The target is ribosome-binding factor A from Geobacillus kaustophilus: MNIRATRVGEQMKKELSDIISRRLKDPRIGFVTVTDVRVTGDLQQAKVYISVLGDDKQRENTLKALEKAKGFIRSEIGQRIRLRKTPEIFFEIDETMEYGSRIEQLIRQISSDDHPAKEADGEPNNG

The starting binder is a nanobody, numbered sequentially along its chain: EVQLVESGGRLVRTGGSLRLSCAASGRTSDITKVGWFRQAPGKEREVVAAIYSSSGATWHADFVKGRFTISRDNAKNTVYLQMNSLKPEDTAVYYCAAYSHDSDTKEQAIYWGQGTQVTVSS

Predicted structure:
Amino acid sequence: MNIRATRVGEQMKKELSDIISRRLKDPRIGFVTVTDVRVTGDLQQAKVYISVLGDDKQRENTLKALEKAKGFIRSEIGQRIRLRKTPEIFFEIDETMEYGSRIEQLIRQISSDDHPAKEADGEPNNG
Amino acid sequence: EVQLVESGGRLVRTGGSLRLSCAASGRTSDITKVGWFRQAPGKEREVVAAIYSSSGATWHADFVKGRFTISRDNAKNTVYLQMNSLKPEDTAVYYCAAYSHDSDTKEQAIYWGQGTQVTVSS
């Protein structure tokens, strides 16, 4: 396990969450949660996993908007985390978060009424 | 922490209007975005509209274009959804959600209200 890559990933997760929430002004970016950031051991690439509330159209539109803003996002990261080279950023949908939520949704439809006020799928536990 | 309380959901006739309210309390300065979602029985939860706290920029889903308007009263920490020209297919439980980011720790959280039922009859 590369402790430095893990540490950079944790820093990037926090900074990306802030950038996406507070610095991007494109309203087509939906309700995005940055669920994980995995940085390669050479610190040159970062996969940014996101969860987007809503349907497949919301997820697609959000990815497109984030890709258009990638240059700005990478520039912001470079100002916030002092590395020799800012990692190249790749956005991906978090399949494990989406898969888990979809399975739970199907189970609720079979057994009982849906009560979305239960918040387990809306708040990543990184504790 | 942030607590959200929705209100305003009720039974209305097709073509009618409603205004939903989402009152936020707690650490409301950490809220960066508020949105309205809805879920009809047997359907996936879908985003209806959103508003950015800092800029006031808004977004509305295509299926409500021209009929629903999200707005905000910052003094009351309340976000509204004005719903006009209601159709039976708008029948759902409506939820508000708030994205929160702690500006010091930069930890993120999403808070949900309990929902308010909107029923549109023929």

All structures here, and every gain, loss or tie, are computed rather than measured.

## Step 1: Position 58

Changing binder Thr58 to Ala is predicted to boost binding. This CDR2 position only grazes target Pro27 with either side chain. The binder shifts and its Tyr52 loses a hydrogen bond to the target's Ile29 backbone, so the contacts do not explain the gain. Ala58 joins the parent, the best design so far.

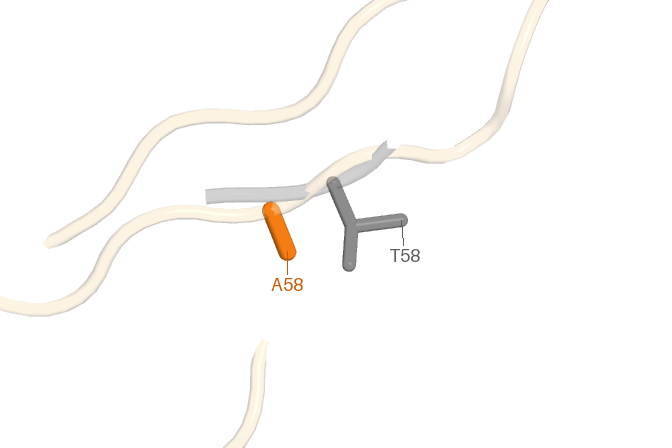
Thr58 to Ala, with the old side chain gray and the new one orange; target residues, blue in other close-ups, are too distant to appear. Throughout, dashed lines are the polar contacts of just the one model drawn; the text goes by what most predictions agree on, which may be fewer bonds.

## Step 2: Positions 101 and 106

With His101 to Ile and Lys106 to Tyr, both in CDR3, predicted affinity falls. In the parent, His101 lies against target Ser17, Asp18, Ser21 and Arg22, while Lys106 forms salt bridges with target Glu15 and Asp18. The variant cannot be placed reliably, so its contacts are unknown. Losing the positive charge may hurt, but the edits are not tested separately, and neither is kept.

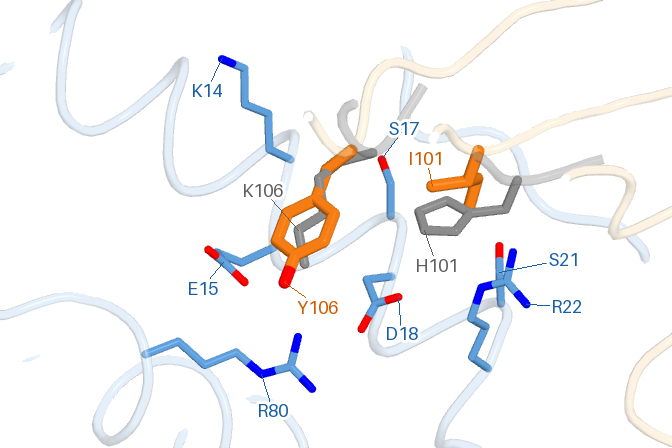
His101 to Ile and Lys106 to Tyr, with target Lys14, Glu15, Ser17, Asp18, Ser21, Arg22 and Arg80.

## Step 3: Positions 54 and 101

Pairing Ser54 to Asp with His101 to Leu comes out ahead in the prediction. In CDR2, Ser54's hydrogen bond to target Lys25 gives way to faint contact with Lys25 and Arg22, whose positive charges may suit aspartate. Leu101 loses histidine's side-chain hydrogen bond to target Arg22 but keeps the backbone one, and still rests against Ser17 and Asp18 on that helix. Either edit could be responsible, and both enter the parent.

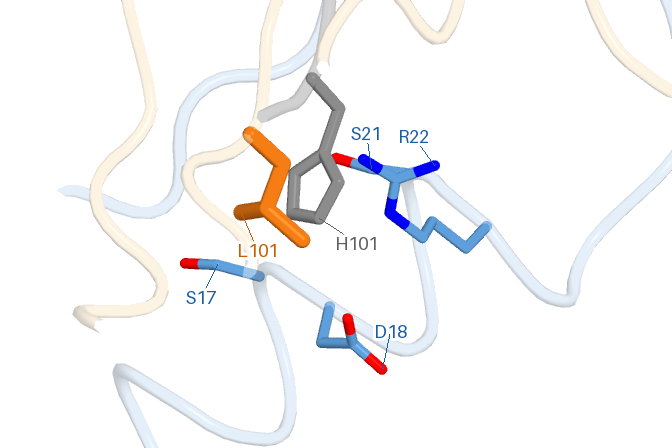
His101 to Leu, beside target Ser17, Asp18, Ser21 and Arg22.

## Step 4: Positions 58 and 105

Together, Ala58 to Phe and Thr105 to Tyr are predicted to weaken binding. Neither ring finds a real partner: position 58 still just brushes target Pro27, as position 105 in CDR3 does target Lys14. The binder moves, separating its Ala50 from target Phe31 and its Asp30 backbone from target Arg22, which may contribute. The parent stays.

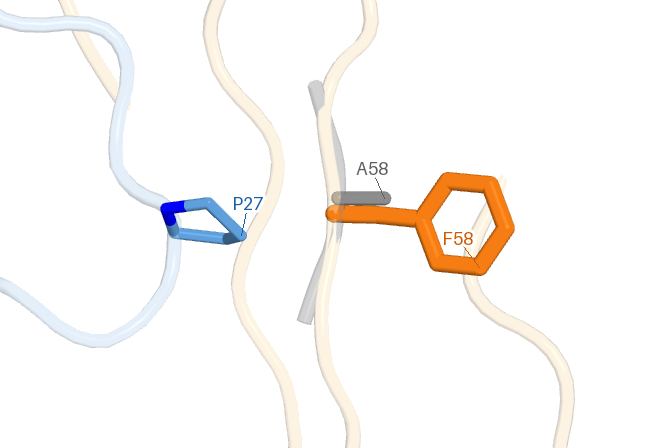
Ala58 to Phe, near target Pro27.

## Step 5: Position 57

Ala57 to Gly leaves predicted affinity about level. The CDR2 alanine skims target Lys25 and Pro27, and glycine makes no lasting contact, so the methyl group probably contributes little. The edit is not carried forward.

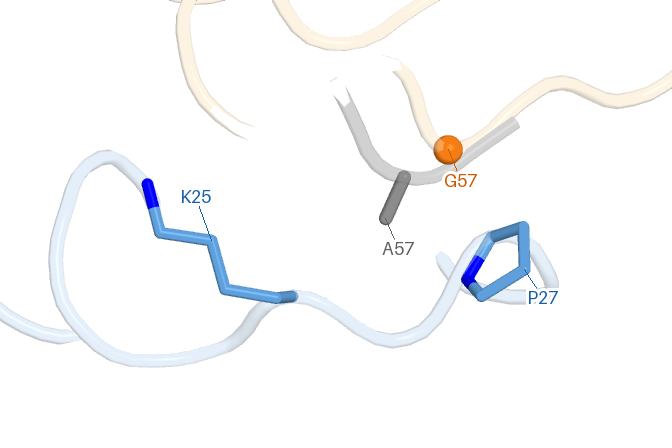
Ala57 to Gly, near target Lys25 and Pro27.

## Step 6: Position 30

Editing Asp30 to His in CDR1 is predicted to diminish binding. Its backbone hydrogen bond to target Arg22 fades to a glancing contact, and binder Ala50 and Tyr99 lose contacts around target Phe31 and Val32. An acidic residue may position this loop better beside the arginine. Asp30 stays.

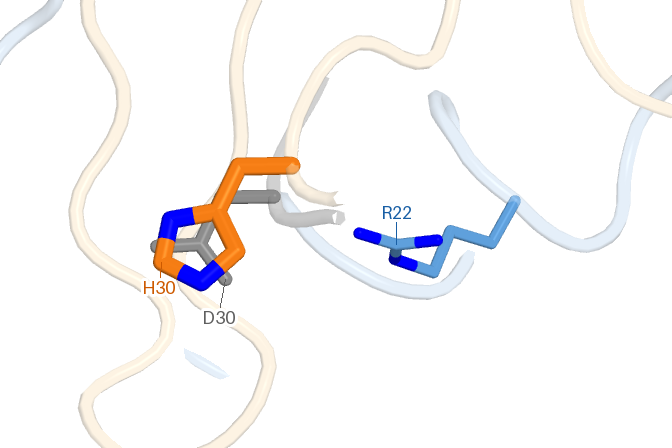
Asp30 to His, beside target Arg22.

## Step 7: Positions 35 and 99

Combining Gly35 to Tyr with Tyr99 to Leu makes predicted affinity fall sharply. In the parent, Gly35 of CDR1 sits at the edge of target Phe31, while Tyr99 of CDR3 engages target Phe31, Val32, Thr33 and Leu53. The variant docks differently, with Tyr35 against the target's own Tyr99 and Leu99 against target Ile107. A ring replacing glycine may crowd the original interface, although the leucine could also be responsible. Both edits are dropped.

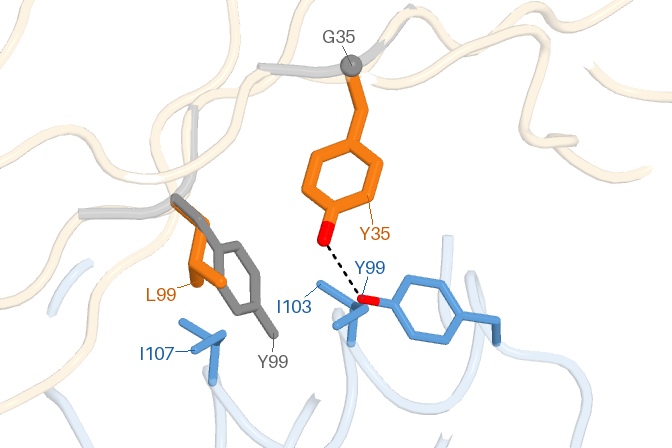
Gly35 to Tyr and Tyr99 to Leu, with the parent overlaid on the new pose near target Tyr99, Ile103 and Ile107.

## Step 8: Position 33

Lys33 to Arg makes little difference to predicted binding. Both CDR1 side chains lean on target Phe31 and hydrogen-bond to the target's Gly30 backbone, while the other backbone partner switches from Ile29 to Ile20. Either long, positive donor seems to serve, and the parent keeps lysine.

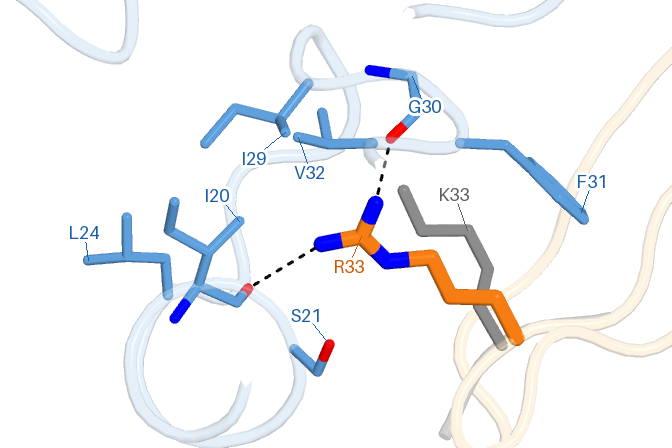
Lys33 to Arg, among target residues including Ile20, Ile29, Gly30 and Phe31.

## Step 9: Position 104

After Asp104 to Gly, predicted affinity holds steady. Neither residue has a consistent target contact at this CDR3 position, which probably explains the tolerance. The parent is unchanged.

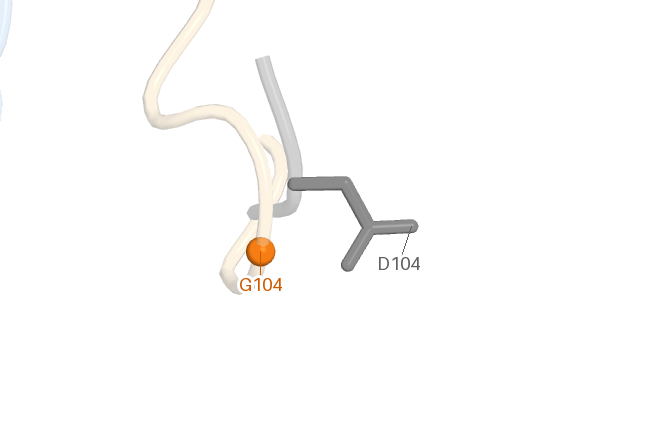
Asp104 to Gly, with no target residue near enough to show.

## Step 10: Position 108

Gln108 to Thr comes out roughly even in the prediction. The CDR3 glutamine hydrogen-bonds to target Ser17 and Ser21 and to the backbone of target Val32 and Val34, whereas the shorter threonine hardly reaches this surface. New contacts, such as binder Tyr52 with the target's Leu24 backbone, may compensate, but the tie has no clear explanation. Gln108 remains.

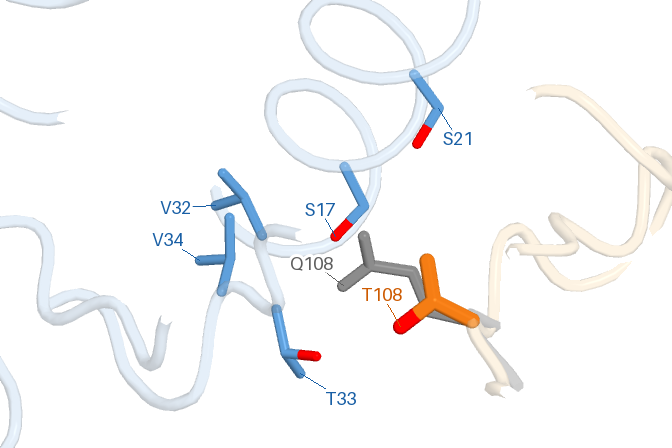
Gln108 to Thr, with target Ser17, Ser21, Val32, Thr33 and Val34.

## Step 11: Positions 55 and 110

The combination of Ser55 to Trp and Ile110 to Tyr comes out behind in the prediction. Both original residues make only marginal contact. Now Trp55 in CDR2 presses against target Lys25, and Tyr110 in CDR3 meets target Phe31, Thr33 and Leu53 and hydrogen-bonds to the nearby backbone. However, binder Asp30, Thr32 and Tyr99 lose contacts as the pose adjusts, so the added bulk may cost more than it supplies. Neither edit is kept.

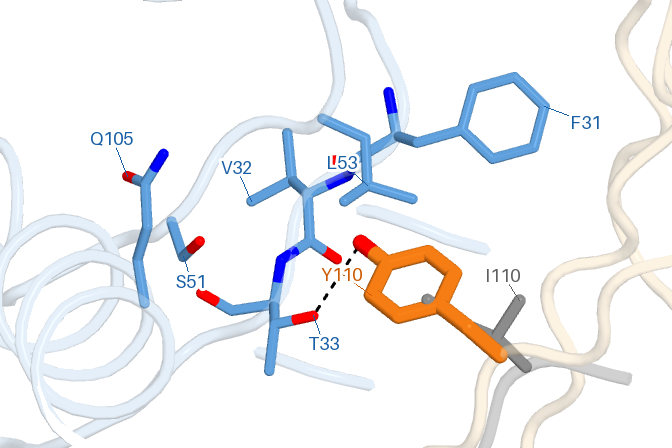
Ile110 to Tyr, with target residues including Phe31, Val32, Thr33 and Leu53.

## Step 12: Position 59

Switching Trp59 to Met is predicted to be about neutral. Methionine preserves this CDR2 position's contact with target Pro27 but loses the one with target Gln58, suggesting that a smaller hydrophobic group suffices. The parent retains tryptophan.

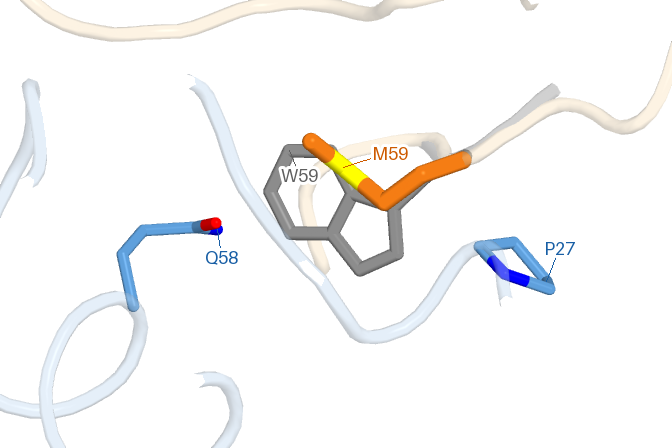
Trp59 to Met, with target Pro27 and Gln58.

## Step 13: Position 99

Tyr99 to Gln in the binder is predicted to strengthen binding greatly. Tyrosine touches target Phe31, Val32 and Leu53 and hydrogen-bonds to Thr33 and the Phe31 backbone. Glutamine stays against Phe31 and bonds to the Val32 backbone instead. Meanwhile, binder Trp59 reaches target Arg28, and binder Trp112 reaches target Leu53. A slimmer, flexible polar side chain plausibly satisfies the target strand while letting its neighbours settle. Gln99 joins the parent.

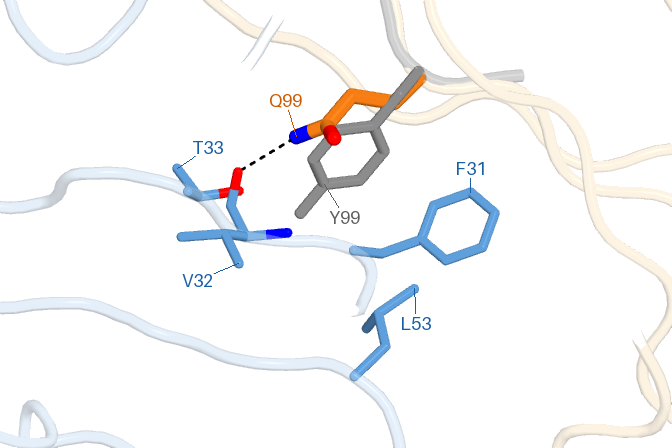
Tyr99 to Gln, with target Phe31, Val32, Thr33 and Leu53.

## Step 14: Position 106

With Lys106 to Asp, predicted affinity falls steeply. The lysine lies along target Lys14 and Glu15 and forms a salt bridge with the latter, despite target Arg80 nearby. Aspartate loses that bridge and puts a negative charge near target Asp18, a likely source of repulsion. Binder Phe37 and Trp59 also lose contacts. Lys106 stays.

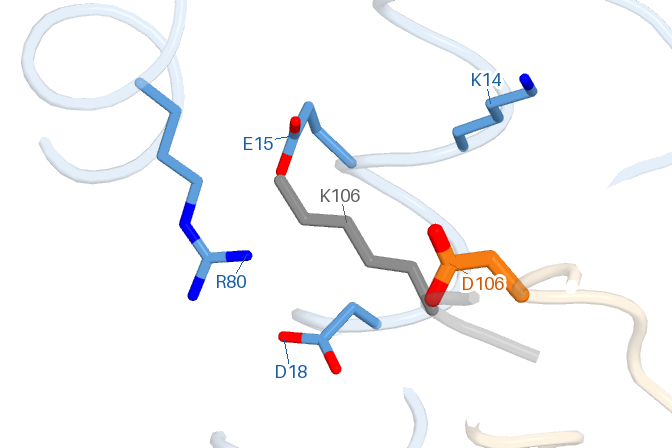
Lys106 to Asp, with target Lys14, Glu15, Asp18 and Arg80.

## The resulting design

The best design carries Ser54 to Asp, Thr58 to Ala, Tyr99 to Gln and His101 to Leu. It comes out far ahead of the start in the prediction, with a confidently modelled interface.

Its sequence is: EVQLVESGGRLVRTGGSLRLSCAASGRTSDITKVGWFRQAPGKEREVVAAIYSDSGAAWHADFVKGRFTISRDNAKNTVYLQMNSLKPEDTAVYYCAAQSLDSDTKEQAIYWGQGTQVTVSS

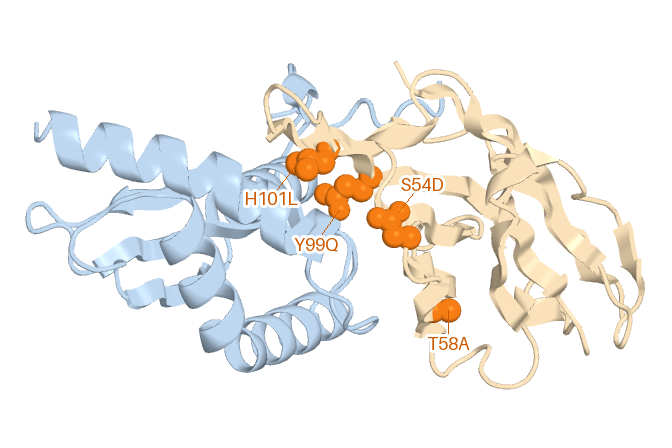
The final complex, with the target pale blue, the binder pale orange and side chains that differ from the start as orange spheres.

## What this target wants

Around target Phe31 and the following strand, the predictions favor side chains that hydrogen-bond to the backbone: glutamine at binder position 99, and lysine or arginine at 33. Along the target helix, they favor a positive residue at binder position 106, near target Glu15 and Asp18. They also favor binder Leu101 with Asp54, tested only as a pair, and a small alanine at 58.

Binder Phe37, Ile110 and Trp112 give target Leu53 hydrophobic cover, while binder Tyr52 and Trp59 hold the target loop from Lys25 to Arg28. Position 59 tolerates methionine, and Gln108 tolerates threonine despite its hydrogen bonds.

The predictions argue against aspartate at 106 and histidine at 30. Every paired edit that introduces an aromatic ring also fares worse, even where it adds contacts, so extra bulk is best judged by its effect on the whole interface.